Client: Which surface of this bacterial DUF5615 domain-containing protein does my nanobody cover?

Target: MRFKIDENLPVEVLELLRGRGHDVLTVMDQRLGGAADSAVASACRTEQRTLVTLDLDFADIRAYPPTEYAGIVVLRLTRQDKRHVLEVIERVAALLARRSPDRSLWIVEDGRVRVRE

Starting nanobody: DVQLVESGGGLVNPGGSLRLSCAASGRTESIAATGWFRQAPGKEREFVVAIYEDITLEDAVSLEGRFTISRDNAKNTVYLQINSLRPEDTAVYYCASILRNSRFYFNRVEDYDYWGQGTLVTVSS

Consultant: An arginine-rich patch spanning a helix, from Arg91 to Arg98, and a strand, from Arg112 to Arg116. The binder's CDR2 pairs with that strand through backbone hydrogen bonds, while CDR3 meets the target's Arg98 and Arg99. Numbering is sequential along each chain, without an antibody scheme. All structures and outcomes here are model predictions, not experimental findings.

Client: Should I expect p.Tyr52Arg with p.Phe104Met to leave binding intact, or change it?

Consultant: Change it, much for the worse, the predictions say. In the reference, meaning the best design so far, CDR2's Tyr52 rests against the target's Leu95 and Arg98, and CDR3's Phe104 also meets Arg98. The variant has no reliable pose. Adding positive charge beside arginines may hurt, but either change could be responsible.

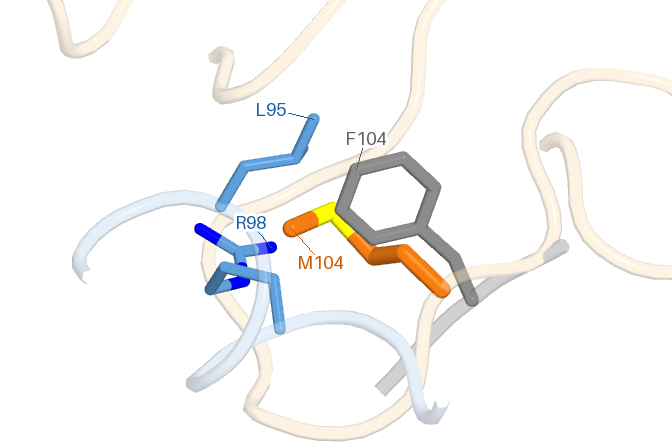
p.Phe104Met near target Leu95 and Arg98, with the variant overlaid on the earlier pose, the old side chain gray, the new one orange and target residues blue. Only one of the repeated predictions is pictured each time, with dashes for its possible hydrogen bonds; only those that persist from model to model count as bonds in the text.

Client: If we introduce p.Tyr52His and p.Arg103Ile, should the binder improve?

Consultant: No, expect a steep decline, with no dependable placement. CDR3's Arg103 only grazes the target's Ala97 and Arg98, so I suspect the smaller, polar histidine suits Leu95 poorly, though the pair leaves that unproven.

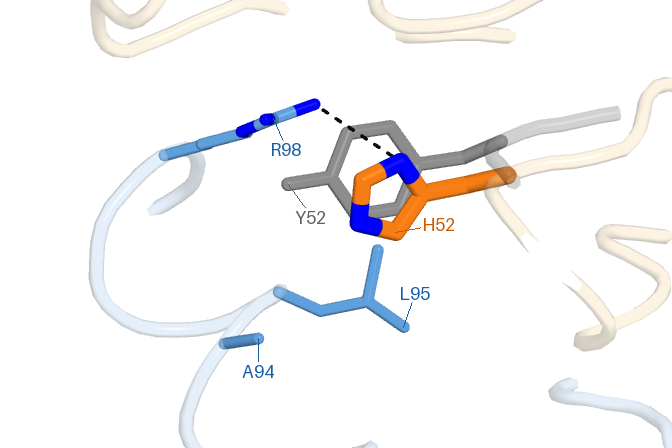
p.Tyr52His beside target Ala94, Leu95 and Arg98.

Client: How does p.Ser102Ala compare with the reference?

Consultant: It probably matches it. The backbone of CDR3's Ser102 hydrogen-bonds to the target's Arg98, whereas alanine only brushes that residue. Neither the bond nor the hydroxyl seems essential.

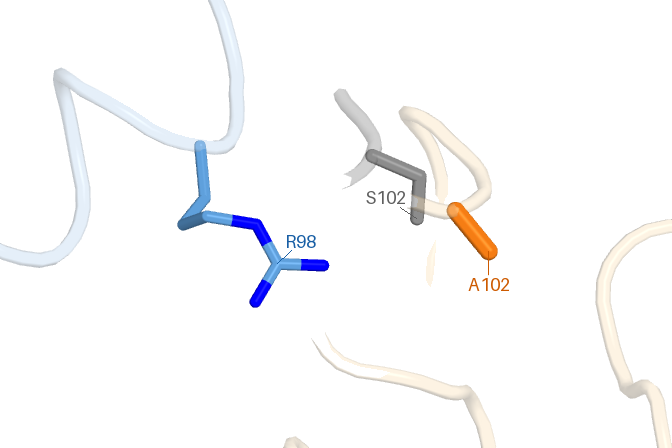
p.Ser102Ala beside target Arg98.

Client: Would p.Phe106Glu alter binding?

Consultant: Yes, predicted binding is far worse. CDR3's Phe106 lies against the target's Arg99 and Val115, and with glutamate no convincing pose emerges. An acid looks attractive near arginine, but presumably cannot replace a ring covering valine and arginine's hydrocarbon stem.

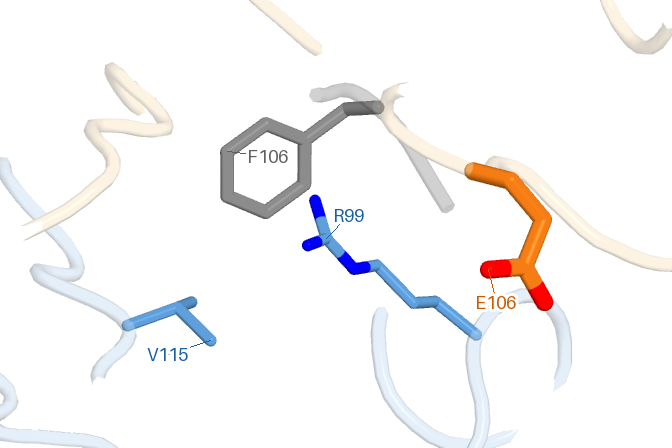
p.Phe106Glu beside target Arg99 and Val115.

Client: Should we expect a gain from p.Tyr105His?

Consultant: Yes, improvement is expected, and this becomes the reference. Both rings at this CDR3 position lean on the target's Arg99, while the binder's Phe106 loses its contact there. The contacts don't explain the gain.

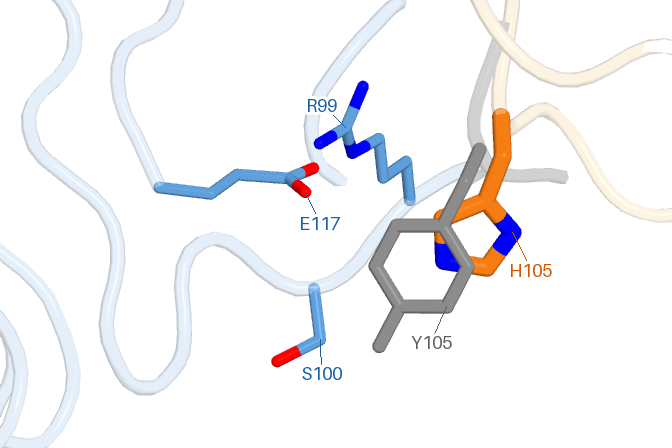
p.Tyr105His near target Arg99, Ser100 and Glu117.

Client: Evaluate p.Leu99Arg with p.Ser102Pro.

Consultant: The pair probably underperforms the reference by a wide margin. Both CDR3 positions lose backbone hydrogen bonds to the target's Arg98, although the binder's Asn101 gains one and its Arg103 settles against Arg98. Proline's rigidity or the added positive charge may rearrange the loop unfavorably.

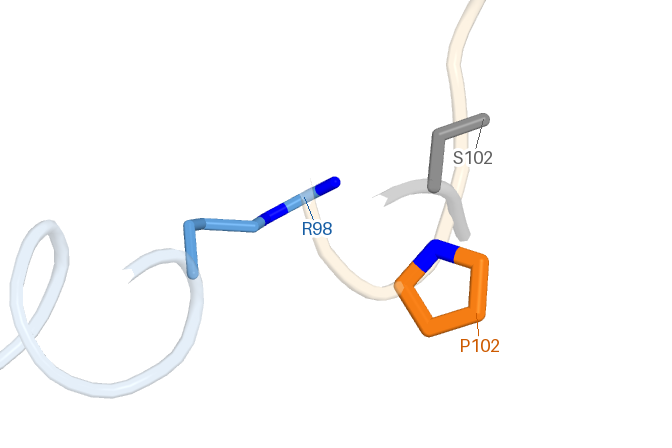
p.Ser102Pro beside target Arg98.

Client: Do p.Ala32Pro and p.Arg100Glu leave binding intact?

Consultant: As modelled, yes, about the same, so the reference stays. CDR1's Ala32 skims the target's Arg98 and CDR3's Arg100 bonds to it through the backbone, but neither replacement keeps steady contact. The binder's Tyr52 gains a hydrogen bond to Arg98 and Phe106 returns to the target's Arg99, perhaps compensating.

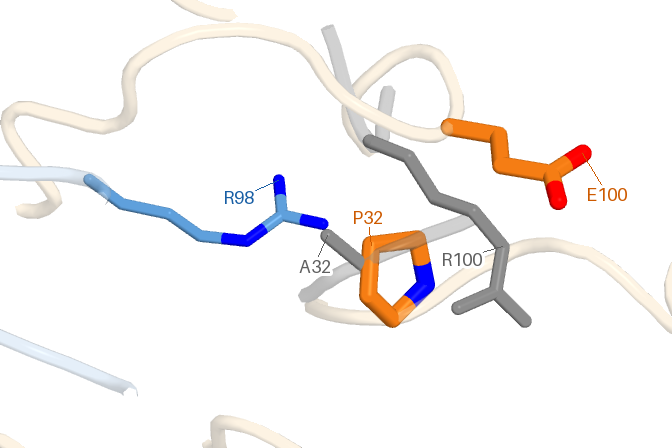
p.Arg100Glu and p.Ala32Pro with target Arg98.

Client: Would p.Tyr52Leu plus p.Leu99Asp improve the binder?

Consultant: No, expect a decline. Leucine still touches the target's Leu95, and aspartate keeps the backbone bond to Arg98. The binder's His105 even gains a hydrogen bond, and Phe106 a contact, with the target's Arg99. Losing the aromatic ring may matter, but these contacts don't account for the drop.

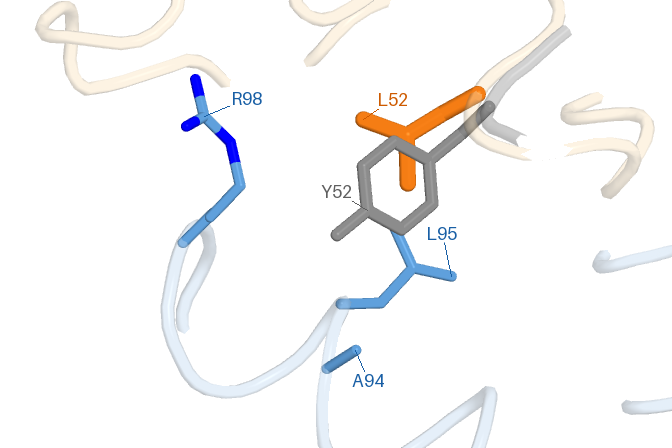
p.Tyr52Leu beside target Ala94, Leu95 and Arg98.

Client: How does p.Tyr52Phe fare?

Consultant: It probably outperforms the reference, and replaces it. Tyrosine in the reference packs against the target's Leu95, while phenylalanine also reaches Ala94 and Arg98. The binder's His105 adds a hydrogen bond to the target's Arg99. Without its hydroxyl, the ring plausibly sits better on this largely nonpolar stretch of helix.

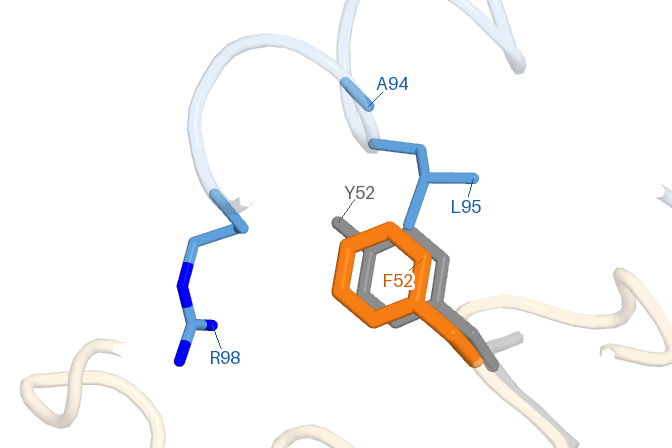
p.Tyr52Phe beside target Ala94, Leu95 and Arg98.

Client: Should p.Ser102Gly with p.His105Asn shift binding?

Consultant: Yes, for the better in the predictions, so both carry forward. Glycine keeps the backbone bond to the target's Arg98, but asparagine gives up histidine's hydrogen bond and packing with Arg99. The binder's Leu99 also loses its bond to Arg98, and Phe104 its contact with Leu95. Glycine's flexibility might ease the loop's fit, but the contacts offer no explanation, and neither change can take sole credit.

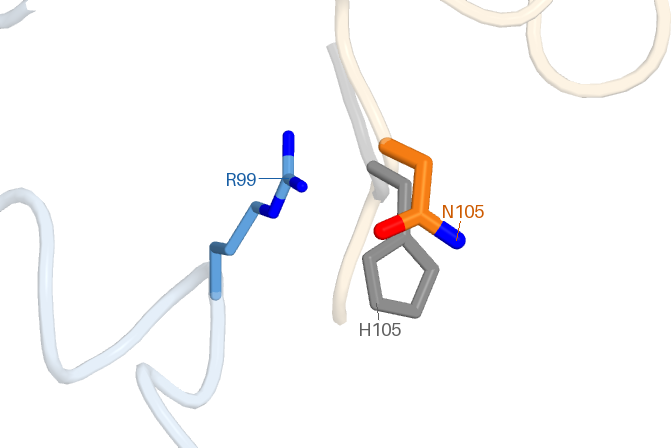
p.His105Asn beside target Arg99.

Client: If we introduce p.Ile55Leu, should we expect improvement?

Consultant: No, expect no meaningful difference, and isoleucine stays. At this CDR2 position both side chains touch the target's Arg91 and Val113, with leucine trading Arg112 for Leu95 and Gly111. Similar hydrophobic bulk seems to serve equally well.

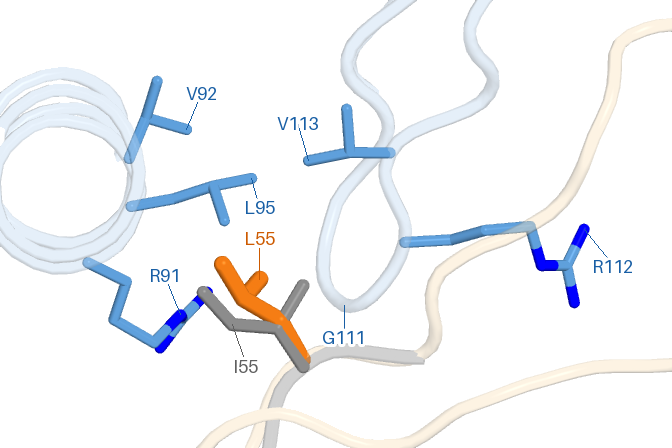
p.Ile55Leu among target Arg91, Val92, Leu95, Gly111, Arg112 and Val113.

Client: Evaluate p.Leu57Tyr with p.Phe106Ile against the reference.

Consultant: It probably falls far short, with no trustworthy pose. In the reference, CDR2's Leu57 meets the target's Leu95, and Phe106 covers Arg99 and Val115. Tyrosine may crowd the first site, or isoleucine may underfill the second.

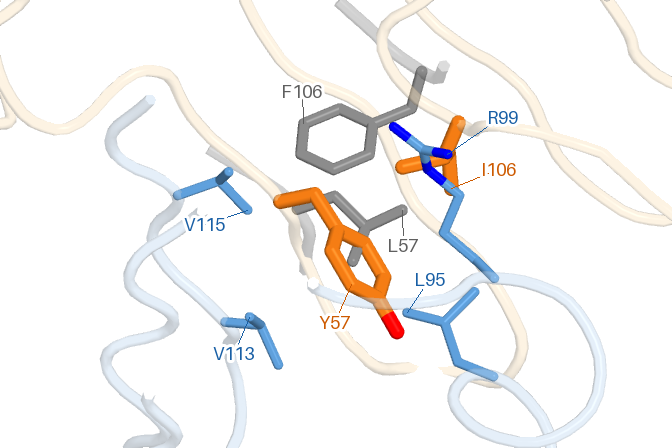
p.Leu57Tyr and p.Phe106Ile near target Leu95, Arg99, Val113 and Val115.

Client: What does p.Phe52Asp do to binding?

Consultant: It weakens predicted binding sharply. Aspartate still touches the target's Leu95 and forms a salt bridge with Arg98, but loses the ring's packing on Ala94 and Arg98. The binder's Gly102 drops its bond to Arg98, while Asn105 gains contact with the target's Arg99. Charge pairing apparently cannot repay the lost nonpolar cover.

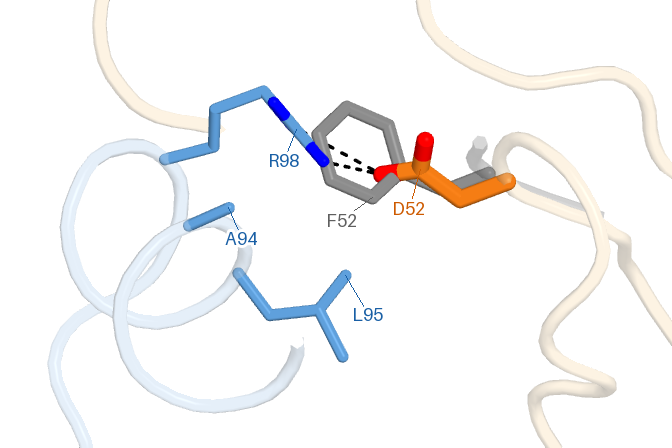
p.Phe52Asp beside target Ala94, Leu95 and Arg98.

Client: Should p.Glu58Ser with p.Arg100Leu make a better binder?

Consultant: No, expect a decline. CDR2's Glu58 lies against the target's Arg112 and Arg114, forming a salt bridge with Arg112. Serine keeps only the backbone bonds to Val113 and Val115. Binder position 100 just skims Arg98 either way, so losing glutamate is the likelier cause.

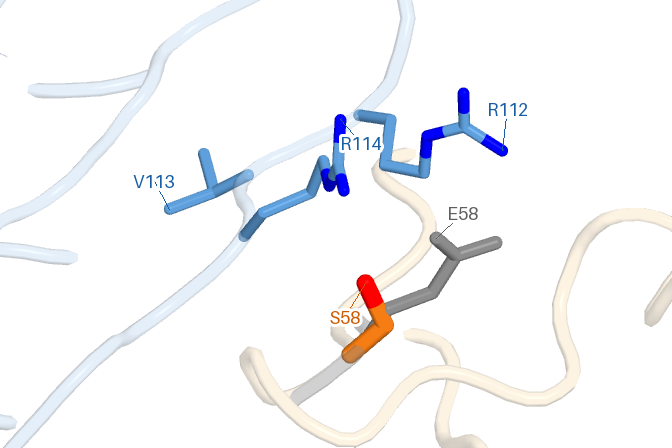
p.Glu58Ser beside target Arg112, Val113 and Arg114.

Client: How does p.Glu58Pro with p.Phe104Leu compare?

Consultant: It probably does far worse than the reference, and its placement is uncertain. Proline lacks both the charge and the amide hydrogen that Glu58 offers the target strand. Leucine also removes the ring lying against the target's Arg98, so both changes may contribute.

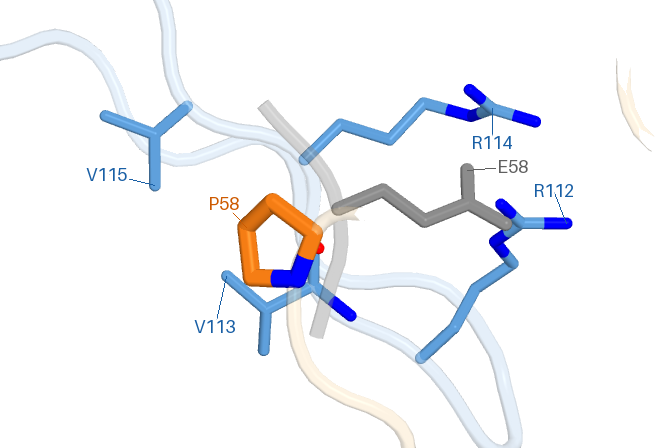
p.Glu58Pro beside target Arg112, Val113, Arg114 and Val115.

Client: Which design is best overall?

Consultant: The one carrying p.Tyr52Phe, p.Ser102Gly and p.Tyr105Asn relative to the start. It is predicted to be far better than the starting nanobody, with a confidently modelled interface.

Final nanobody: DVQLVESGGGLVNPGGSLRLSCAASGRTESIAATGWFRQAPGKEREFVVAIFEDITLEDAVSLEGRFTISRDNAKNTVYLQINSLRPEDTAVYYCASILRNGRFNFNRVEDYDYWGQGTLVTVSS

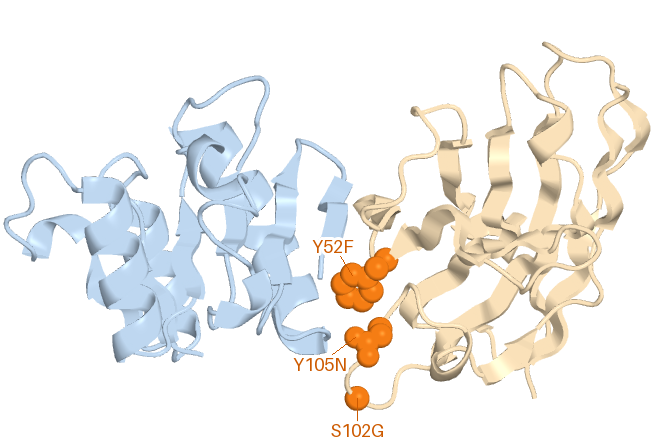
The whole final complex, with the target pale blue, the binder pale orange and side chains differing from the start as orange spheres.

Client: So what does this target want from a binder?

Consultant: The predictions favor backbone pairing of the binder's Thr56, Glu58 and Ala60 with the target's Gly111, Val113 and Val115, with glutamate at 58 facing Arg112. Against the helix, they favor phenylalanine at binder position 52, isoleucine or leucine at 55, and the retained Leu57.

In CDR3, they favor Phe106 over the target's Arg99 and Val115, and the glycine and asparagine pair at 102 and 105. Phe104 on the target's Arg98 looks worth keeping, although, like Leu57, it is never varied alone.

They argue against replacing the rings at 52 or 106 with acids, however many arginines lie nearby. Proline at 58 or 102 and added positive charge are also suspect, though only from paired changes.